The starting design is a nanobody of 121 residues set against a bacterial RNase H, an enzyme that cuts the RNA strand of RNA–DNA hybrids.

Target: MKAKIYCDGASRGNPGDAGIGCVIIFDNKKVEISEYIGKTTNNVAEYTALIKGLEEALRQKAQEIEIFSDSELLVHQINGIYKVRNKNLVPLYEKAKKLLSNFKKYQIFHIYRENNFIADKLAKEASWKSKK

Starting design: EVQLVESGGGLVQAGGSLRLSCAASGRTASIYLMGWFRQAPGKERTFVARIRVNSGSTYYADSVKGRFTISRDNAKNTVYLQMNSLKPEDTAIYYCAALGFSSRGDPKEYWGQGTQVTVSS

Folding the sequences together gives this model.
């Protein structure tokens, strides 16, 4: 089964109240995630969104995935173009790479924020600590 | 851009009521969520209530459920917070907030300047 994962993190300040948003699209259904994750930085929120999306795709038994993020830093780090040196990001990067190793095939793409609209909206709403 | 202006704050005795208003102006067509936060002296700003523009769906912090009601005037782009059975613990600066989109299409958070509510015992 293939899945498409759109993920985004948002924080109100750096650090600040943060939320994550994910849209996971399968052949015949869609799962949306909107979750408050506490006070943290934008980059930690972006990685947390990726991890939550990957965990859901695994729970749904997806074997091949395409991942879309508007974080150029995250995309380049996952693709091995940039090294991860920030101490707060290293454990999240390692967790993301471990989750990715469970799929038969994955690709990750940088997209512009206007093409990540729903995930961005879900992340911002979650940063209000409000339930859907 | 979007501007938010709060009004209706003031001094009230415990057990009393106040109604706050927040008028939105500017690029208001893009607003999809409006709400209220508050900041007590020496405390962090905390969520109070929000309303979805399209559905009218509401959500409240536990500390205000049953006492506060958020509502919206669809024609005027104005949200209200009816605050009943006020307690000294409700004393704070109340901020209006909105989620919408910038002229470039980015989701964006807008804030008002705040209005003081003081509840005396």
């Amino acid at each position: 089964m293939k899945a498409k994962i759109y993920c985004d993190g948002a924080s109100r300040g750096n650090p600040g109240d943060a939320g994550i948003g994910c849209v996971i699209i399968f052949d015949n259904k869609k799962v949306e995630i909107s979750e408050y994750i506490g006070k943290t930085t934008n980059n930690v929120a972006e990685y947390t969104a990726l991890i939550k999306g990957l965990e859901e795709a695994l729970r749904q038994k997806a074997q091949e995935i395409e991942i879309f993020s508007d974080s150029e830093l995250l995309v380049h780090q996952i693709n091995g173009i940039y090294k991860v040196r920030n101490k707060n990001l290293v454990p999240l990067y390692e967790k993301a790479k471990k989750l990715l190793s469970n799929f038969k095939k994955y690709q990750i793409f940088h997209i512009y924020r206007e093409n990540n609209f729903i995930a961005d909206k879900l992340a911002k709403e979650a940063s209000w600590k409000s339930k859907k | 851009e979007v501007q938010l202006v709060e009004s209706g704050g003031g001094l009230v005795q415990a057990g009393g009521s106040l109604r706050l208003s927040c008028a939105a102006s500017g690029r208001t067509a893009s607003i999809y969520l409006m709400g209220w936060f508050r900041q007590a002296p020496g405390k962090e700003r905390t969520f109070v209530a929000r309303i979805r523009v399209n559905s009218g769906s509401t959500y409240y912090a536990d500390s205000v459920k049953g006492r506060f009601t958020i509502s919206r005037d669809n024609a005027k782009n104005t949200v209200y917070l009816q605050m009943n059975s006020l307690k000294p613990e409700d004393t704070a600066i109340y901020y209006c907030a909105a989620l919408g989109f910038s002229s470039r299409g980015d989701p964006k958070e807008y804030w008002g300047q705040g209005t003081q509510v003081t509840v005396s015992s």

Numbering runs sequentially along each chain, without antibody conventions. Every structure and binding outcome here is calculated, and none is measured.

The nanobody sits against a helix and the loop that follows it near the target's C terminus. Its L33, F37, R50, A97 and L99 surround target W128. Three salt bridges join binder R52 to target E125, binder E109 to target R12, and binder E44 to target K39. This design is the first running best, and changes are always made to the binder.

What happens with R to K at position 52 and E to Q at position 109? R52 in CDR2 pairs with target E125, while E109 in CDR3 pairs with target R12 and hydrogen-bonds to W128.

Prediction: The design ranks worse, and its placement is uncertain. Glutamine lacks the charge and lysine has less reach, so either salt bridge may suffer.

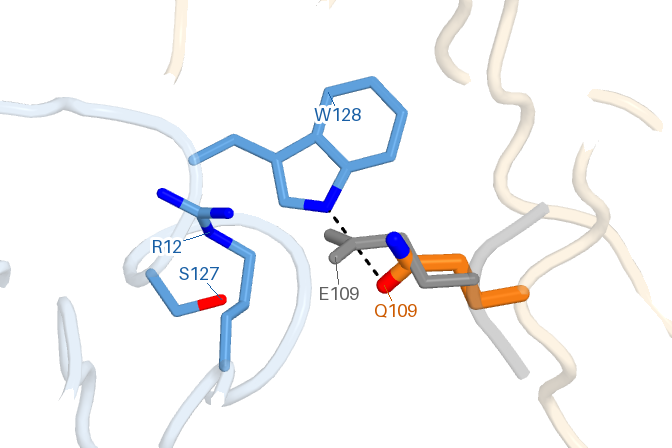
E to Q at position 109 near R12, S127 and W128, with the old side chain gray, the new one orange and target residues blue. Each close-up shows one of several predicted models, with close polar atoms joined by dashes; the text goes by what most predictions agree on, which may be fewer bonds.

How about Y to R at position 32 and S to G at position 103? Y32 in CDR1 rests on target K121 and E125, and S103 in CDR3 has no lasting partner.

Prediction: Computed binding goes down, with no reliable pose. Arginine might be repelled by K121, or glycine might loosen the loop.

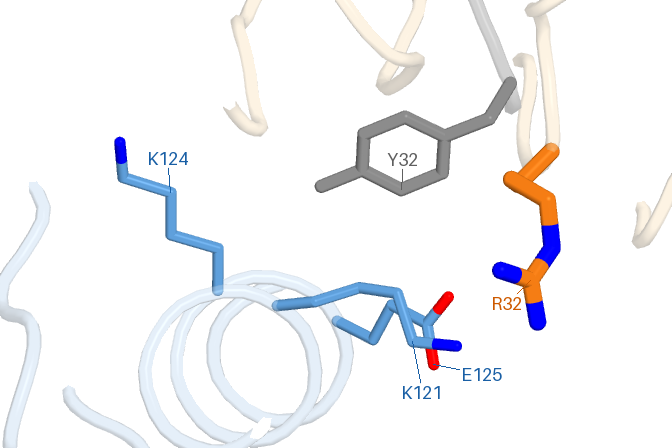
Y to R at position 32 near target K121, K124 and E125.

What follows from R to P at position 50 and Y to F at position 59, both in CDR2? R50 lies against target W128 and hydrogen-bonds to the backbone of K131, while Y59 touches target S130.

Prediction: The calculation disfavors the pair and leaves the pose unresolved. Proline cannot supply arginine's long side chain, though the missing tyrosine hydroxyl could also matter.

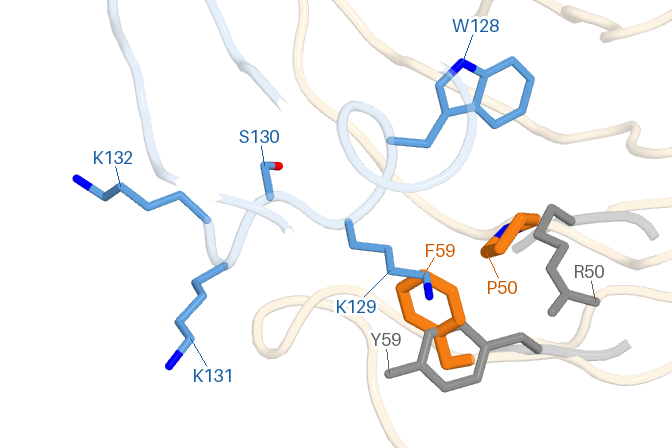
R to P at position 50 and Y to F at position 59 beside target residues W128 through K132.

Suppose we make Y to N at position 32 and R to Y at position 50, replacing the residues on target K121 and E125 and on W128 and K131, respectively. What then?

Prediction: The predicted loss is large, and no clear pose emerges. A rigid, neutral ring may be a poor substitute for arginine beside W128, although asparagine may share the cost.

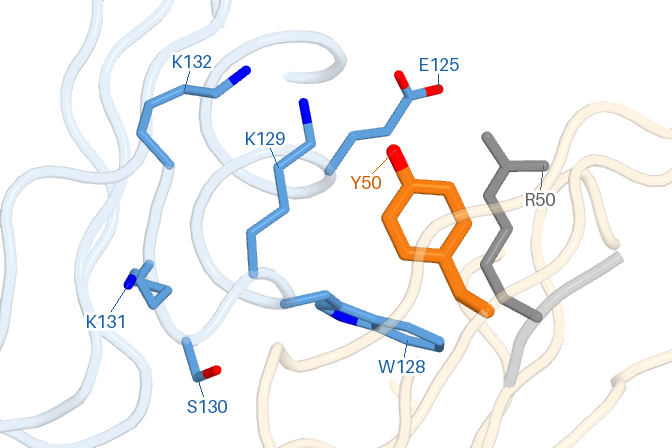
R to Y at position 50 near target E125, W128 and K131.

What do A to W at position 97 and L to D at position 99 do? Both CDR3 residues contact target W128, and L99 also reaches E125.

Prediction: This design ranks far worse and has no dependable placement. Tryptophan probably crowds W128, while aspartate brings negative charge to a hydrophobic contact beside E125.

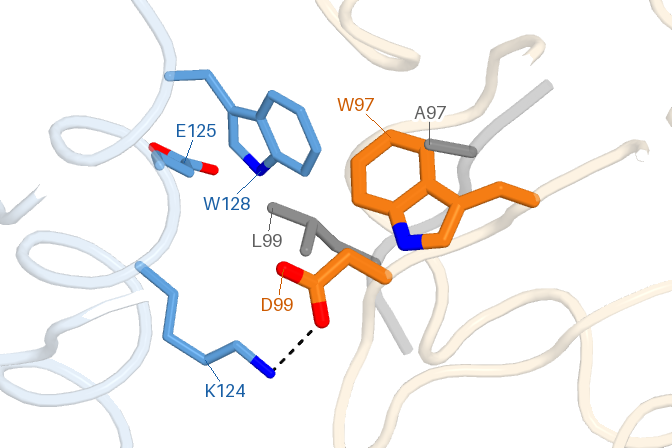
A to W at position 97 and L to D at position 99 near target K124, E125 and W128.

And L to Y at position 99 with D to L at position 106? L99 sits on target E125 and W128, whereas D106 in CDR3 only grazes target R113.

Prediction: By the model, it is much less likely to bind, and the pose is in doubt. Leucine's shape may suit position 99 particularly well, but the second change clouds that inference.

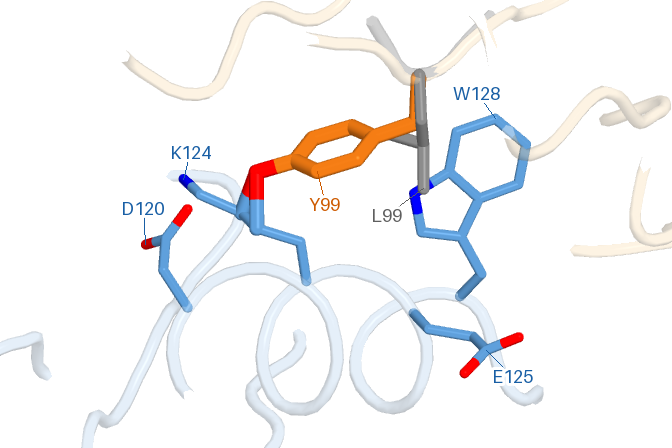
L to Y at position 99 near target K124, E125 and W128.

Where do G to D at position 35 and Y to H at position 59 lead? G35 in CDR1 is just within reach of target W128, and Y59 leans on target S130.

Prediction: Computed binding drops steeply, without a settled pose. Aspartate plausibly buries a charge where there is little room, and histidine may cover the target's loop less well.

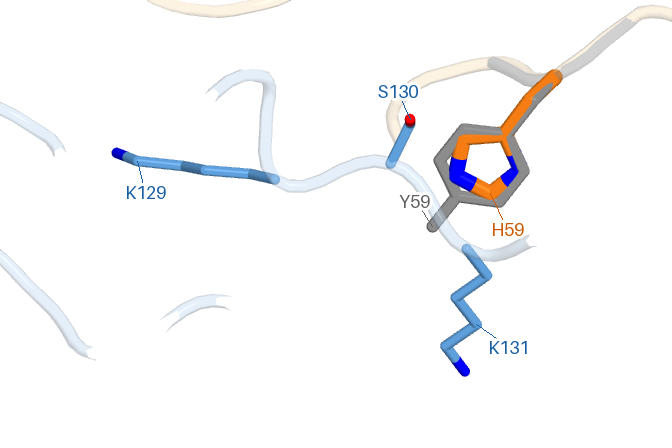
Y to H at position 59 near target K129, S130 and K131, laid onto the earlier design's pose.

What about A to N at position 97 and P to R at position 107? A97 adjoins target W128, and P107 in CDR3 brushes target D120, K121 and K124.

Prediction: The design is strongly disfavored by the calculation, which cannot place it with confidence. Asparagine may be too large or polar beside W128, and arginine would approach two lysines.

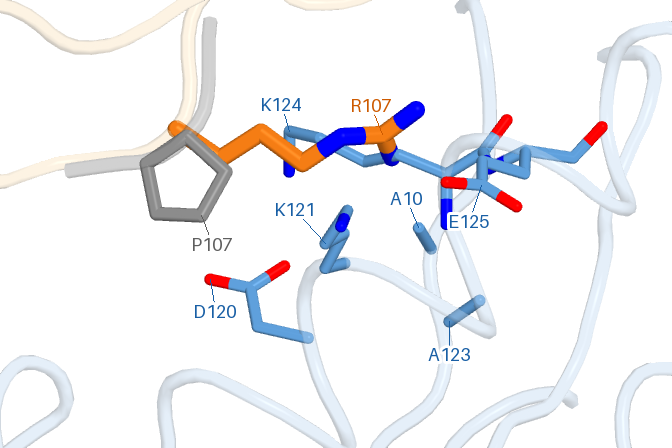
P to R at position 107 near target D120, K121 and K124, laid onto the earlier design's pose.

What comes of R to G at position 104 and D to S at position 106? Both CDR3 residues make only glancing contact with target R113.

Prediction: There is a large predicted gain, and this becomes the running best, carrying both changes forward. G104 lightly touches target E114, and S106 lightly touches R113 and E114. Such faint contacts do not explain the gain; perhaps smaller, neutral residues let the loop settle. Binder P107 now rests on target F117, D120 and K121.

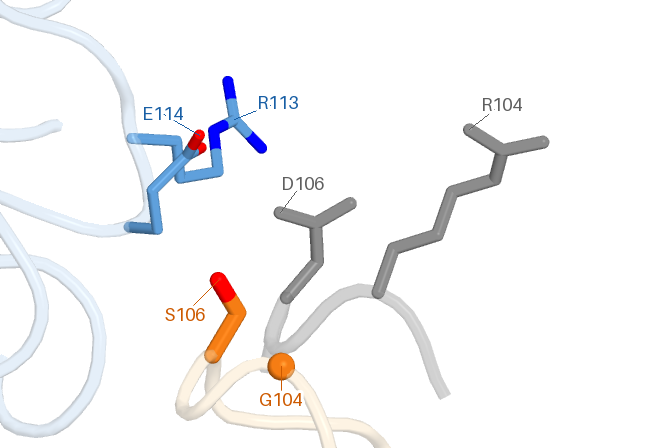
R to G at position 104 and D to S at position 106 near target R113 and E114.

How does this running best take A to F at position 97 and F to E at position 101? A97 meets target W128, and F101 in CDR3 now lies on target K121.

Prediction: It ranks much worse, with an uncertain pose. Glutamate could pair with lysine in principle, but it gives up an aromatic surface. A larger residue at position 97 again suggests crowding, though always alongside another change.

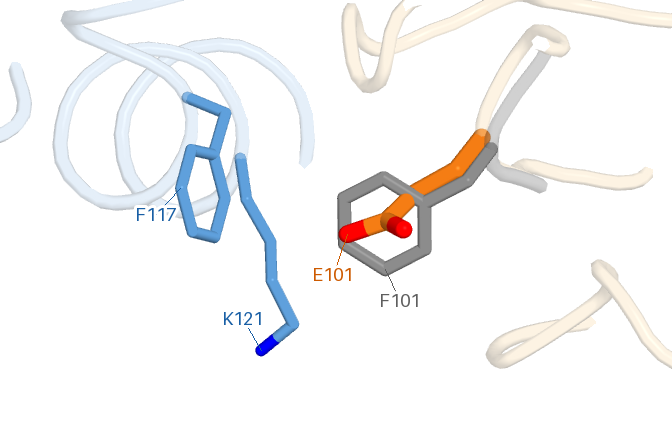
F to E at position 101 near target F117 and K121, laid onto the earlier design's pose.

What if we make L to K at position 33, in CDR1, and R to G at position 50? Both old side chains press against target W128.

Prediction: Computed binding falls sharply, and no trustworthy pose remains. Glycine removes one wall around the tryptophan and lysine puts a charge in another, probably spoiling the enclosure.

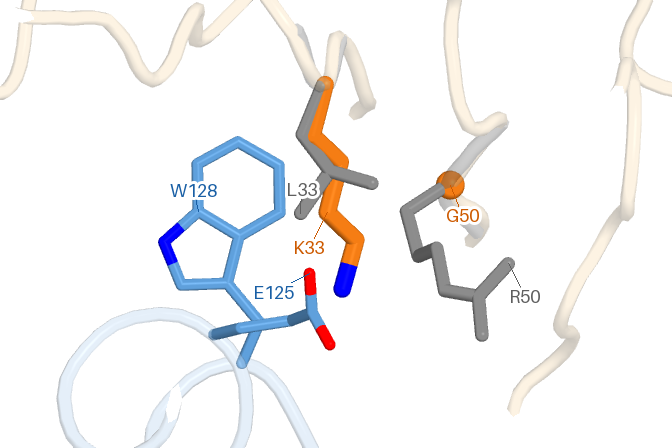
L to K at position 33 and R to G at position 50 near target E125 and W128, laid onto the earlier design's pose.

How do Y to N at position 32 and P to A at position 107 fare? Y32 touches target K121, and P107 covers target F117, D120 and K121.

Prediction: The result is a predicted loss. N32 keeps K121 and hydrogen-bonds to target E125. A107 contacts D120 and K121 and forms backbone hydrogen bonds with D120 and K124, but no longer rests on F117. The added bonds apparently do not repay the surface lost with smaller side chains.

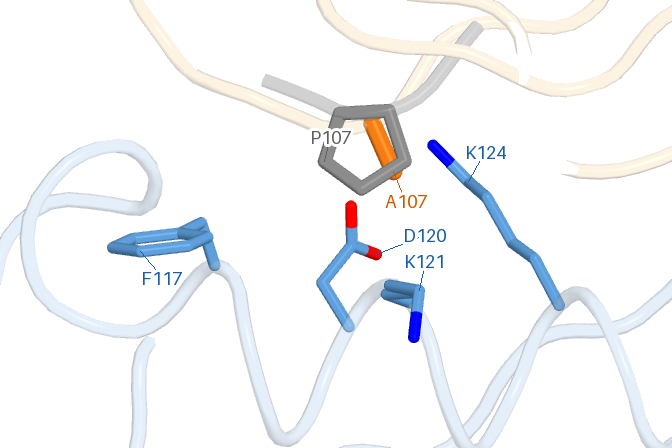
P to A at position 107 near target F117, D120, K121 and K124.

What is the effect of Y to D at position 32 and A to F at position 98? Y32 lies on target K121, while A98 in CDR3 scarcely reaches target W128.

Prediction: The model finds binding far less likely and offers no firm pose. Aspartate may be repelled by target E125, or the rigid phenyl ring may fit poorly at position 98.

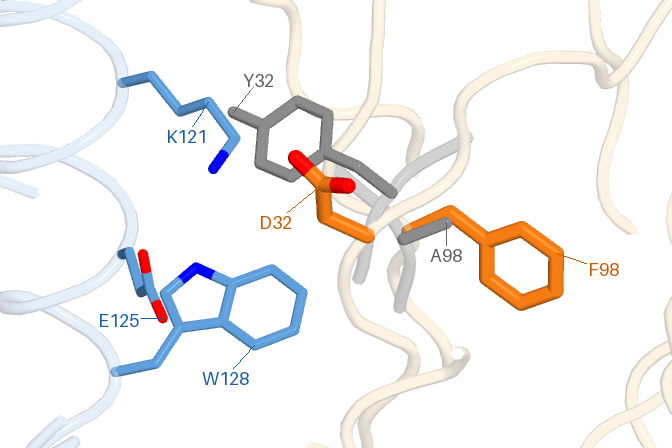
Y to D at position 32 and A to F at position 98 near target K121, E125 and W128.

And what of A to L at position 98 with P to W at position 107? A98 is at the fringe of target W128, and P107 sits over target F117, D120 and K121.

Prediction: The design ranks far better and becomes the running best with both changes. L98 still only skims W128. W107 lies against F117 and K121, hydrogen-bonds to the backbone of F117, and bonds to K124 through its own backbone. Elsewhere, binder Y32 gains a hydrogen bond and R50 a salt bridge to target E125, while S106 settles on target R113. Tryptophan's broad ring and NH donor probably suit this helix, though leucine may contribute.

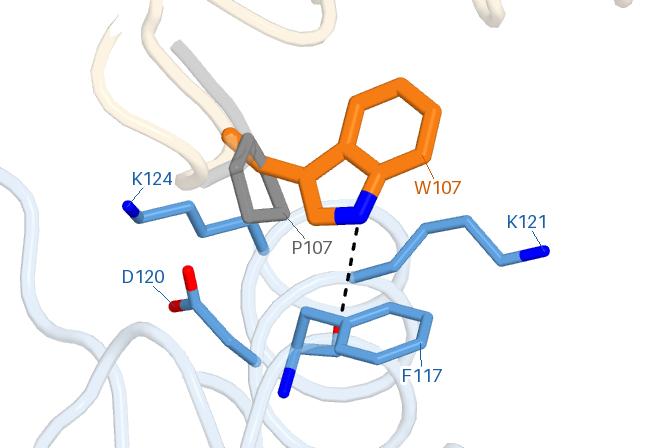
P to W at position 107 near target F117, D120, K121 and K124.

What happens with W to F at position 107 and E to D at position 109? W107 engages target F117, K121 and K124, while E109 binds target R12 and W128.

Prediction: Computed binding goes down. F107 keeps the packing and has backbone hydrogen bonds to D120 and K124, but loses the bond to F117. D109 retains both partners. Binder F37 and F47 lose contact with target R12 and K129, respectively. The missing ring NH may be the cost, or the shorter acid may shift the binder.

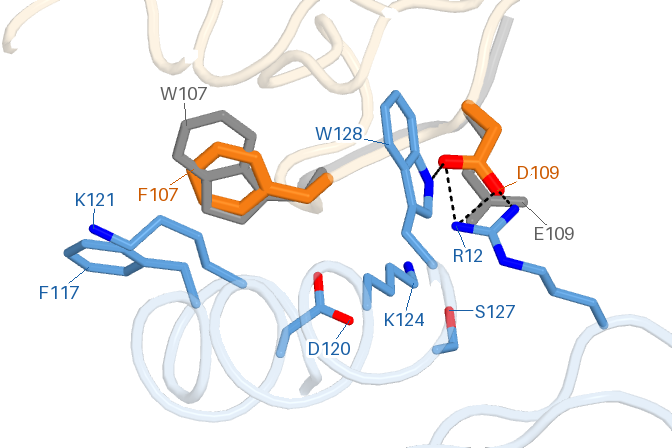
W to F at position 107 and E to D at position 109 near target R12, F117, K121, K124 and W128.

The overall best combines A to L at position 98, R to G at position 104, D to S at position 106 and P to W at position 107. It ranks far better than the start, with a confidently predicted interface.

Final design: EVQLVESGGGLVQAGGSLRLSCAASGRTASIYLMGWFRQAPGKERTFVARIRVNSGSTYYADSVKGRFTISRDNAKNTVYLQMNSLKPEDTAIYYCALLGFSSGGSWKEYWGQGTQVTVSS

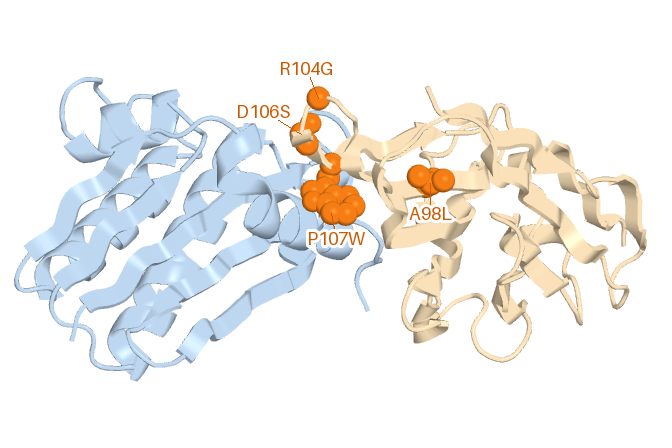
The whole final complex, with the target pale blue, the binder pale orange and the changed side chains as orange spheres.

What does this target want? Since the changes come in pairs, preferences at single positions remain inferences. The predictions favor enclosing target W128 with the binder's hydrophobic L33, F37, F47 and L99, a small A97 and the long R50. They favor Y32, R50 and R52 around target E125, with acidic E109 and E44 opposite target R12 and K39. Binder W111 also covers R12, and Y59 rests on target K129. Along the helix, they favor aromatic F101 and W107 against target F117, and small, neutral residues at binder positions 104 and 106. They disfavor enlarging position 97, putting charge at positions 33, 35 or 99, replacing R50, and giving up the rings at positions 32 and 101.